Edits to a minibinder against Photorhabdus lipoprotein VirG (YscW)

Target, VirG: MTRKGLMLLCLLIVGCVSNVTDNGTSRLIEGDVTMLVPLSKTANVELSLLAVVEGKVLTVGKMRYRLDMLPLTFSMRLGSLQFSHEDLFLRTRLHWDGERAIQAKSQQWIVAGKKVIVQLSPLPCYPECL

Starting binder, 81 residues: PSLRERLRRLRERIEEHIENFRFAQEYLRRRLREVEEEEQQQQNPAEVERRRRTILAHMEPATIIFIINVSRDIYEFLAEQ

Folding the sequences together gives this model.
């Protein structure tokens, strides 16, 4: 005995995905991450793109790279025209692999159509931040 | 987790809220300067005033969000025993 069309209702829920299809228009943010001091061990570099929408800061893109040396060449793809390039702020953080403490960071505005150059600033406690 | 580790986490979260607040304020001020430059050109006074009021209306939410985020993190830190 079937239960009140419950399966049909579940199919409708799955089918409620928005019909709004991006035209394939996307933004490619490319650049390099550098630091004036060399890495002594394997690190993770996390890049976060932030936007301001009605006064609220939103994370709209995030990438993490595991590496032994800099510079790092990175690429991020954003899929929506909702966020223009003048609305974007790039936050970059470095921590040692397997550790949580931030060792170096940088933040900057993104300029459309230009390669992004990030220079990480080591924290005063570098390389032994806890 | 030790108290020192819990305090470090709280400090990092509050610092991030401060950074986000500064970023939002800087963005809104840049937009306001752009509107003031358009006003000097006298292109469309009604549209310029509408844009000015919209930008100013977003400054209060940015402050409220900052206060809420900091207050929530402090409350959660104090409630975690």
């Amino acid at each position: 005995m079937t239960r009140k069309g419950l399966m049909l209702l579940c199919l409708l829920i799955v089918g409620c995905v928005s019909n709004v299809t991006d035209n394939g228009t996307s933004r490619l943010i490319e650049g390099d991450v550098t630091m004036l001091v060399p890495l002594s061990k394997t690190a993770n570099v996390e890049l976060s793109l932030l936007a301001v929408v009605e006064g609220k800061v939103l994370t709209v893109g995030k990438m993490r790279y595991r590496l032994d040396m800099l510079p790092l060449t990175f690429s991020m793809r954003l899929g929506s025209l909702q966020f223009s390039h003048e609305d974007l702020f790039l936050r970059t953080r470095l921590h040692w692999d397997g550790e949580r403490a931030i060792q170096a960071k940088s933040q900057q505005w993104i300029v459309a159509g230009k390669k992004v150059i990030v220079q990480l600033s080591p924290l005063p406690c570098y390389p032994e931040c806890l | 987790p030790s108290l020192r580790e819990r305090l470090r986490r709280l400090r990092e979260r509050i610092e991030e809220h401060i950074e986000n607040f500064r970023f939002a304020q800087e963005y809104l001020r840049r937009r306001l300067r752009e509107v003031e430059e358009e006003e000097q050109q006298q292109q469309n006074p009604a549209e310029v005033e509408r844009r000015r009021r919209t930008i100013l209306a977003h400054m209060e939410p940015a402050t409220i969000i900052f206060i809420i985020n900091v207050s929530r993190d402090i409350y959660e830190f104090l409630a975690e025993q």

The site lay across the target's strands and adjoining loops. It comprised a hydrophobic patch (L50, V52, V57, F89, W109), a basic cluster (R91, R93, K105) with R100 further along, and a turn at E54 and G55. Binder helix 1 ran over the basic residues and the patch, while helix 2 met the turn. All structures and binding effects described here were predicted by computation, and none was measured. Edits always refer to the binder, and each mutant was compared with the incumbent, the best design up to that point.

Binding after R9E/E26Q was predicted to improve. Binder R9, on helix 1, had sat near the like charge of target R100, whereas E9 formed a salt bridge with it. Q26 kept little of E26's packing on target W109. Relief of charge repulsion is a plausible cause, though the edits were not separated. This mutant became the incumbent.

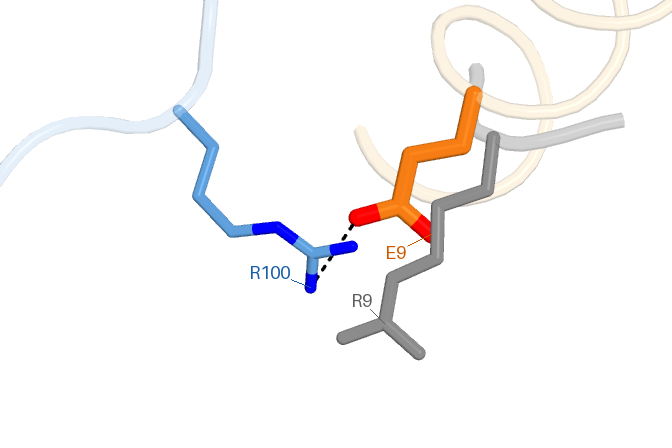
R9E beside target R100, with the old side chain in gray, the new one in orange and the target residue in blue. The close-ups each come from a single predicted structure, whose polar contacts are dashed; the discussion ignores those that don't recur across predictions.

With N20D/Q26E/Y27F, predicted binding went up. D20 still lay against target V57 and turned a hydrogen bond with R91 into a salt bridge, a natural pairing beside a basic cluster. E26 regained target W109, and F27 gave up a hydrogen bond to target E86 while adding W109 to its contacts with V52 and D87. All three edits were carried forward.

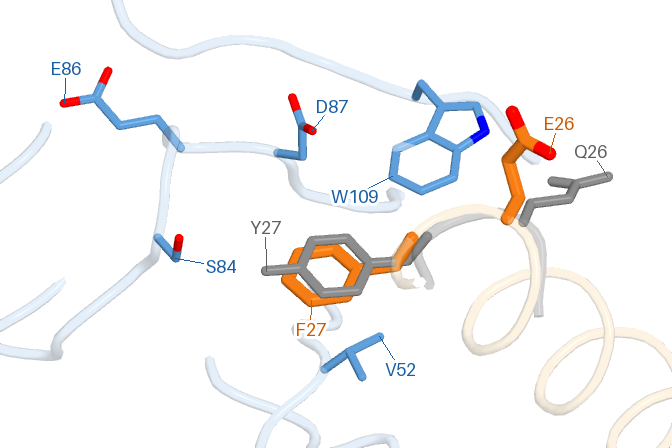
Y27F and Q26E with target V52, S84, E86, D87 and W109.

Predicted affinity for E12L/F23L was essentially unaltered. L12 rested on target R100, where E12 had touched I102 and hydrogen-bonded to its backbone. L23 kept most of F23's hold on the hydrophobic patch, losing only target A51. The edits may have been harmless individually or may have offset each other. The incumbent stayed.

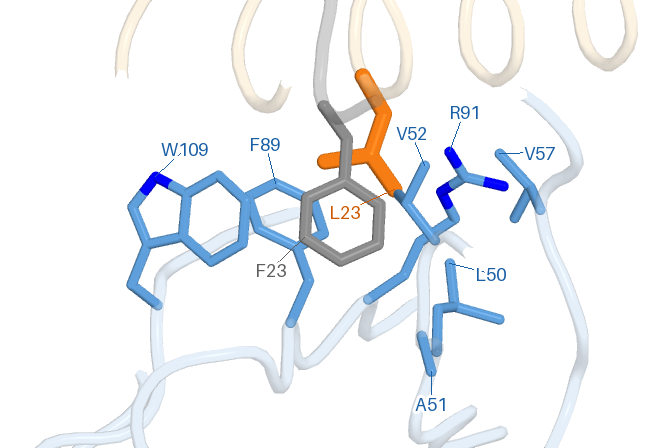
F23L among target L50, A51, V52, V57, F89, R91 and W109.

In the F27Y/I64R mutant, the modelled interaction was strengthened. Y27 recovered its hydrogen bond to target E86 and kept the ring against V52, D87 and W109. Position 64, on helix 2, had no lasting target contact before or after, so the contacts cannot say what R64 contributed. Both edits were kept.

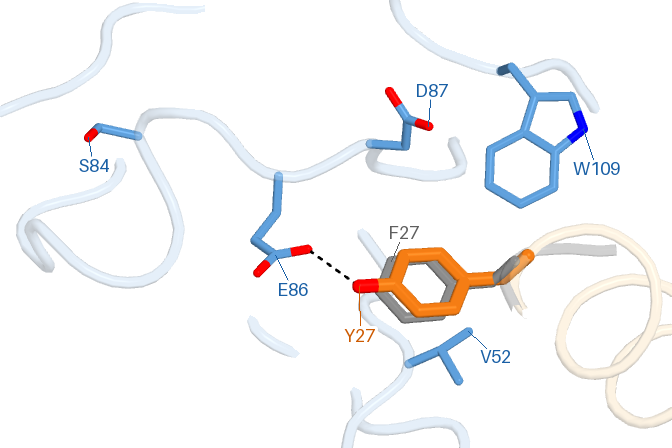
F27Y with target V52, S84, E86, D87 and W109.

For E15N/E16K/A62Q, the computed call was greatly weakened binding, and the mutant could not be placed reliably on the target. In the incumbent, E15 had paired with target K105, E16 with R91 and R93, and A62 had sat against G55. A lysine facing those arginines would probably be repelled, and glutamine may have crowded the turn. The edits were dropped.

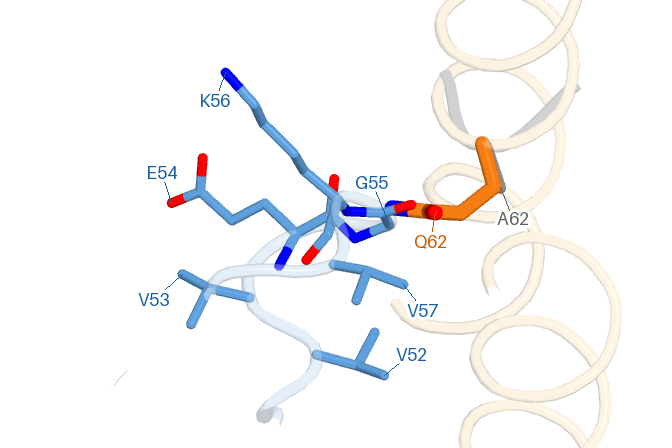
A62Q laid onto the earlier design's pose, with target V52, V53, E54, G55, K56 and V57.

R8M/E15R/R30L was predicted to make a much looser binder, again without a dependable pose. The edits removed side chains that had anchored helix 1 along its length: R8 had hydrogen-bonded to the backbone of target L130, E15 had paired with K105, and R30 had paired with D87 and leaned on W109. R15 may also have repelled target K105. None was kept.

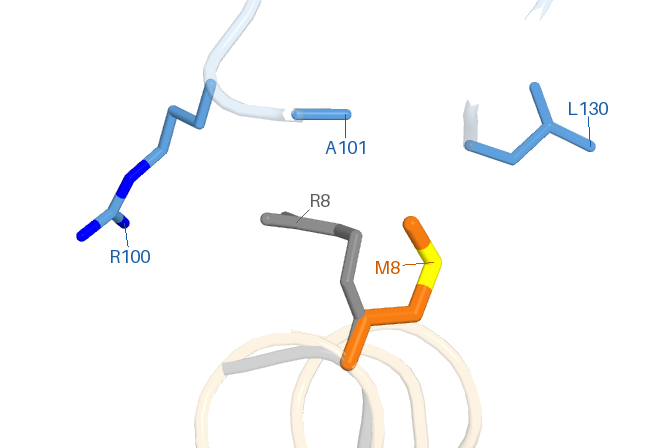
R8M laid onto the earlier design's pose, with target R100, A101 and L130.

Binding after E12Y/E19W/I65Y was predicted to be reduced. Each new ring found a surface on the target: Y12 on R100, A101 and L130, W19 on R91, K105 and Q107, and Y65 on G55 and K56. However, E19's salt bridges to target R91, R93 and K105 disappeared, as did E15's to K105. Packing apparently could not replace charge pairing, and the incumbent stood.

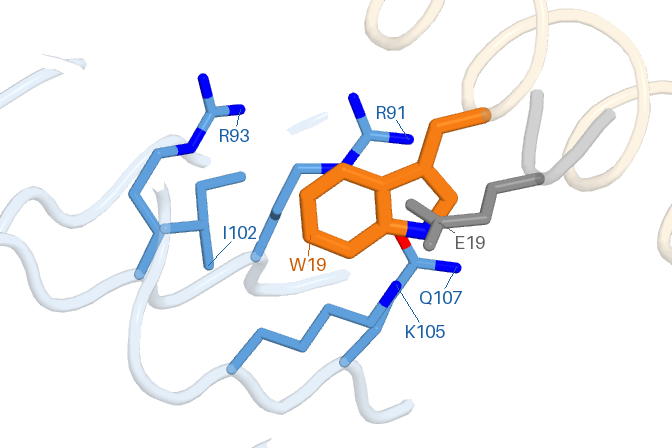
E19W with target R91, R93, I102, K105 and Q107.

With F23L/H58N/P61N, computed binding went up. In this incumbent F23 reached only target F89 and Q107, while the smaller, branched L23 also reached L50 and V57. On helix 2, N58 kept the contact with target E54, and N61 hydrogen-bonded to the E54 backbone, which proline had not done. Since F23L had earlier been part of a neutral pair, the gain may have owed something to helix 2. All three edits entered the incumbent.

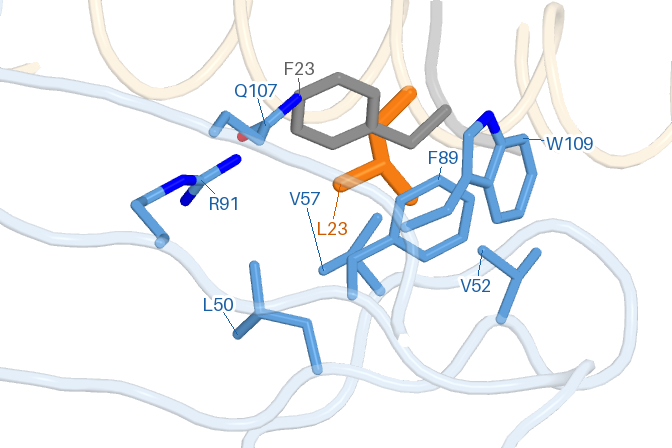
F23L among target L50, V52, V57, F89, R91, Q107 and W109.

Expected affinity for E26D/L28I was about the same. D26 lay against target W109 and hydrogen-bonded to it, where E26 had only grazed it, and I28 lost L28's faint contact with target G55. Binder L23 meanwhile traded target Q107 for W109. The extra contact with W109 brought no evident net benefit, and neither edit was retained.

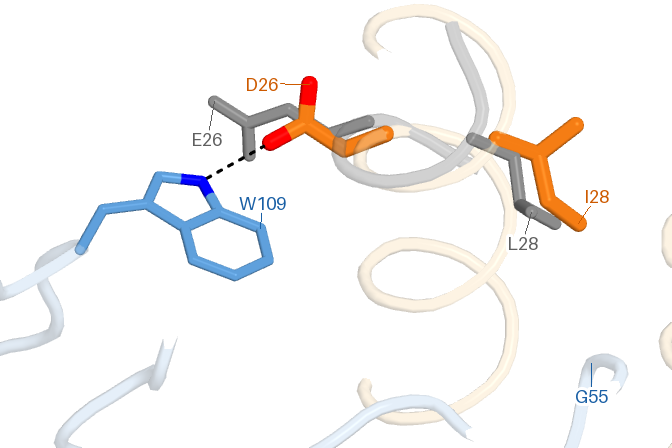
E26D and L28I with target G55 and W109.

In the A24L/Y27I mutant, the predicted interaction was severely weakened. L24 pressed on target V52, G55 and V57, which alanine had merely brushed. I27 kept target F89 and W109 but lost V52. Extra bulk at 24 may have propped the helix away from the surface, and isoleucine may have covered the patch less well than a flat ring. The incumbent remained.

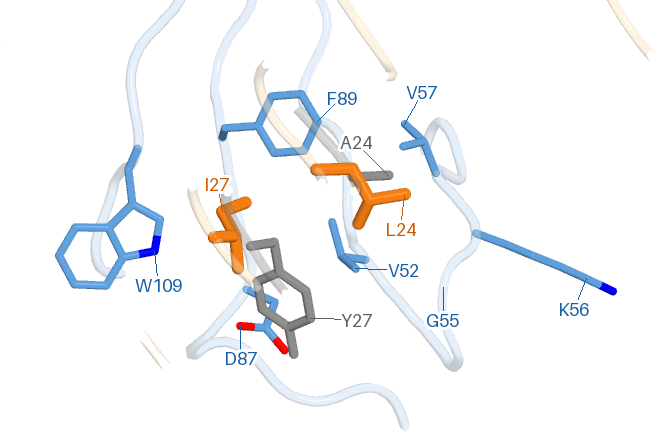
Y27I and A24L with target V52, G55, K56, V57, D87, F89 and W109.

For E9R/N58H, which restored two starting residues, the computed call was roughly unchanged binding. R9 again faced the like charge of target R100, but E9 had hardly engaged R100 in this incumbent, so there may have been little to lose. H58 lay on target E54 just as N58 had. E9 and N58 stayed in place.

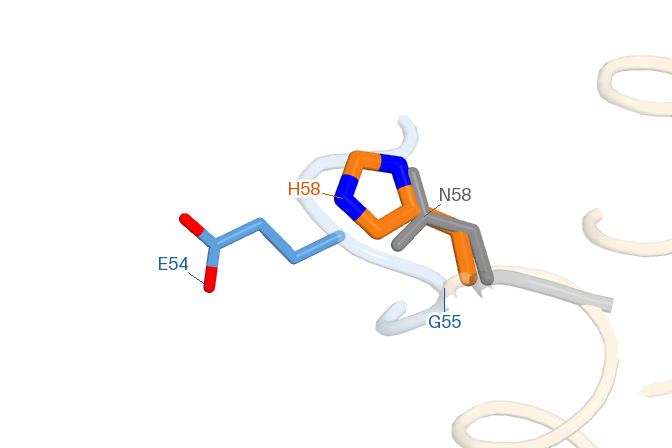
N58H beside target E54 and G55.

E12L/Y27F was predicted to make a tighter binder. L12 replaced a salt bridge to target R100 with packing against it, and F27 kept target V52 and F89 while exchanging W109 for D87. The contacts do not clearly explain the gain: E12L had appeared in a neutral mutant, and swaps between tyrosine and phenylalanine at 27 had accompanied gains in both directions. Both edits were carried forward.

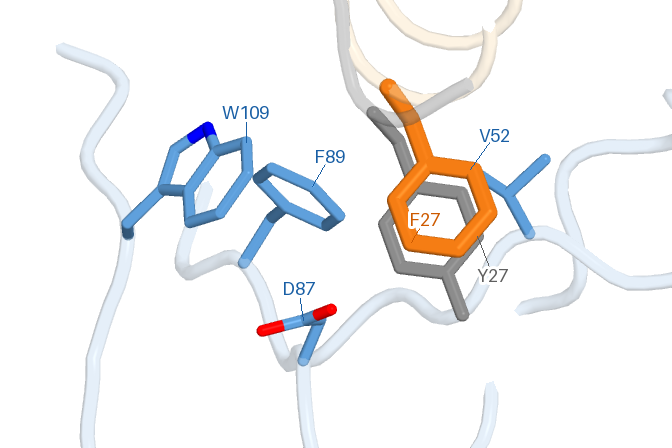
Y27F with target V52, D87, F89 and W109.

Binding after L23F/R30G was predicted to fall sharply. F23 lost leucine's contacts with target L50 and V57, and G30 had no side chain to lay on W109. Binder E19 also lost its bridge to target K105, although E16 gained one to R91. Poorer coverage of the patch and glycine's tendency to loosen helices could both have contributed. The mutant was discarded.

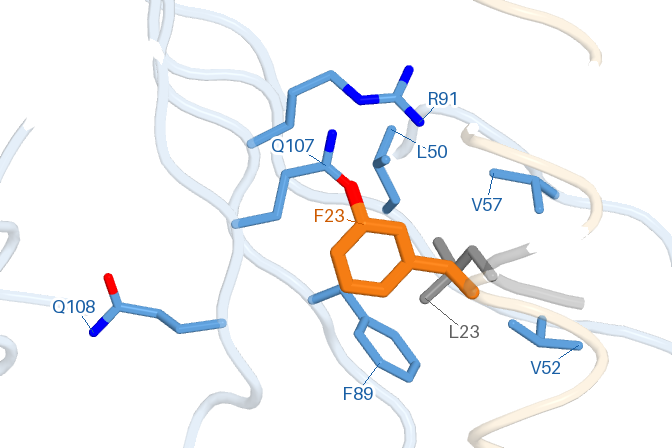
L23F among target L50, V52, V57, F89, R91, Q107 and Q108.

With R11Y/A24Y, predicted binding went down steeply, and no trustworthy pose emerged. R11 had hydrogen-bonded to the backbone of target L130, and A24 had sat just over V52, G55 and V57. Tyrosine probably did not fit there, in line with the earlier mutant carrying L24, though neither enlargement was tested alone. The incumbent was unchanged.

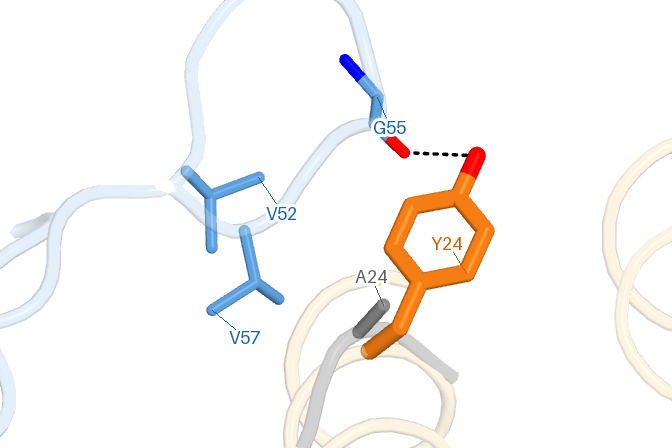
A24Y with target V52, G55 and V57.

Computed affinity for L23W/A62S was badly compromised. W23 kept target F89 and Q107 but met Q108 and W109 instead of L50 and V57, while binder F27 came off target F89. S62 lay on target G55 as alanine had. The contacts suggest that the large indole disturbed the hydrophobic packing, without ruling out a cost from serine. Neither edit was kept.

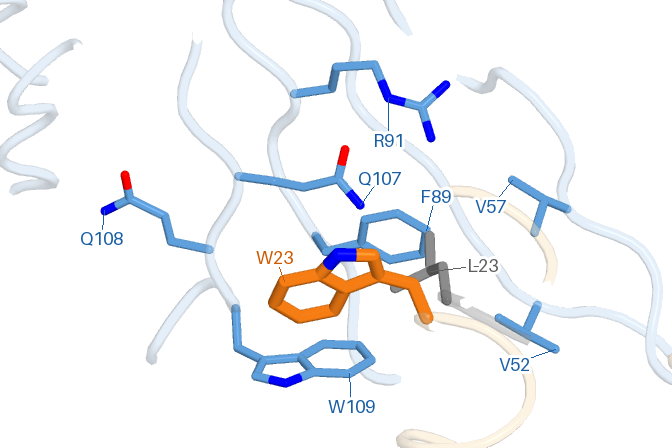
L23W among target V52, V57, F89, R91, Q107, Q108 and W109.

In the E16H/E19L mutant, the modelled interaction was greatly weakened. E16 had formed a salt bridge with target R93, and E19 with R91, R93 and K105, but their replacements only skimmed the arginines. Both edits removed negative charge from the same area, making this the clearest sign that the basic cluster favored acidic partners. The glutamates were retained.

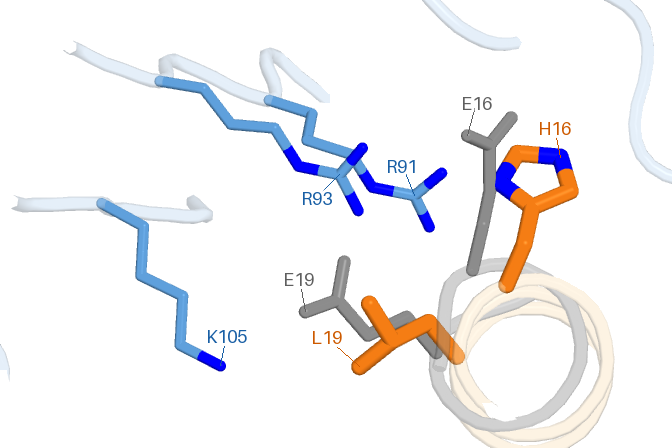
E19L and E16H with target R91, R93 and K105.

For L23S/R30F/N58R, the prediction was far weaker binding. S23 hydrogen-bonded to target R91 and Q107 but left L50 and V57, and F30 did not maintain R30's contact with target W109. R58 gained a salt bridge to target E54. The new polar contacts seemingly did not make up for the lost hydrophobic packing, and the incumbent held.

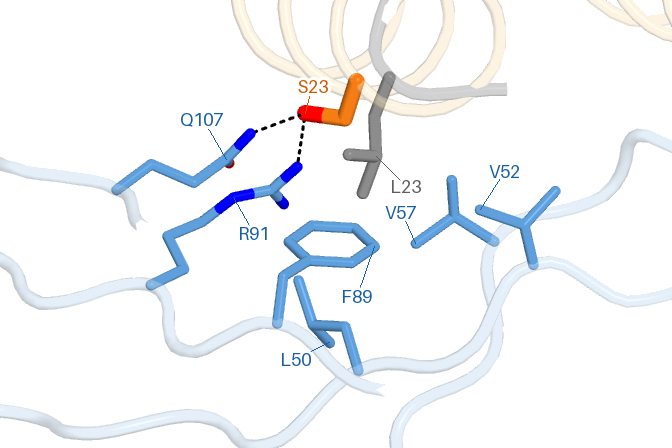
L23S among target L50, V52, V57, F89, R91 and Q107.

E9Q/D20M/E26W was predicted to make a far looser binder. Q9 lost the salt bridge that E9 made with target R100 in this incumbent, and M20 stayed on target V57 but could not pair with R91. W26 settled on target F89 and W109, where E26 had made no lasting contact. As with the mutant carrying W19, the loss of acidic groups probably outweighed the added aromatic packing. These edits were dropped.

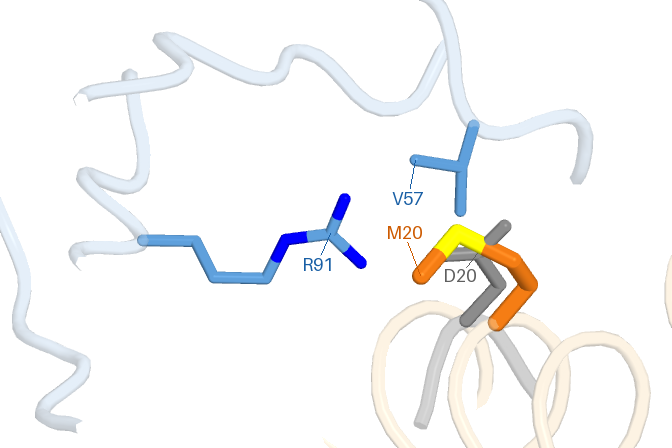
D20M with target V57 and R91.

The best design overall was the incumbent established by E12L/Y27F. It differed from the start by R9E/E12L/N20D/F23L/Y27F/H58N/P61N/I64R and was predicted to bind far better, with a confidently modelled interface.

Final binder: PSLRERLRELRLRIEEHIEDFRLAQEFLRRRLREVEEEEQQQQNPAEVERRRRTILANMENATRIFIINVSRDIYEFLAEQ

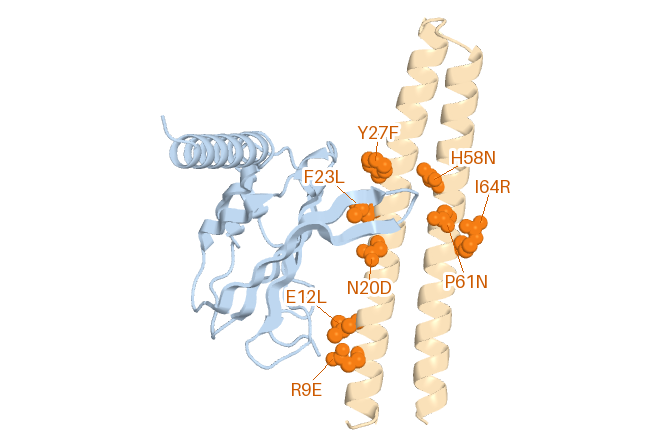
The whole final complex, with the target in pale blue, the binder in pale orange and side chains that differ from the start as orange spheres.

The predictions favored a binder whose helix 1 presented acidic side chains to the target's basic cluster: E16 to R93, E19 to R91, R93 and K105, and D20 to R91. Every mutant that replaced one of these acids fared worse, though always with more than one edit. Near target R100 the preference was softer, with binder E9 pairing with it and L12 packing against it.

Over the hydrophobic patch, the predictions favored a medium-sized nonpolar residue at binder position 23, where leucine held target L50 and V57 more consistently than phenylalanine. They also favored a small alanine at 24, phenylalanine or tyrosine at 27, and R30 lying on target W109. Helix 2 met target E54, G55 and K56 through N58, N61, A62 and I65, with N61 supplying a hydrogen bond to the target backbone. Judged from these combined edits, the changes to avoid were positive or bulky uncharged residues in place of the central acids, serine or tryptophan at 23, extra bulk at 24, and loss of the ring at 27 or the arginine at 30.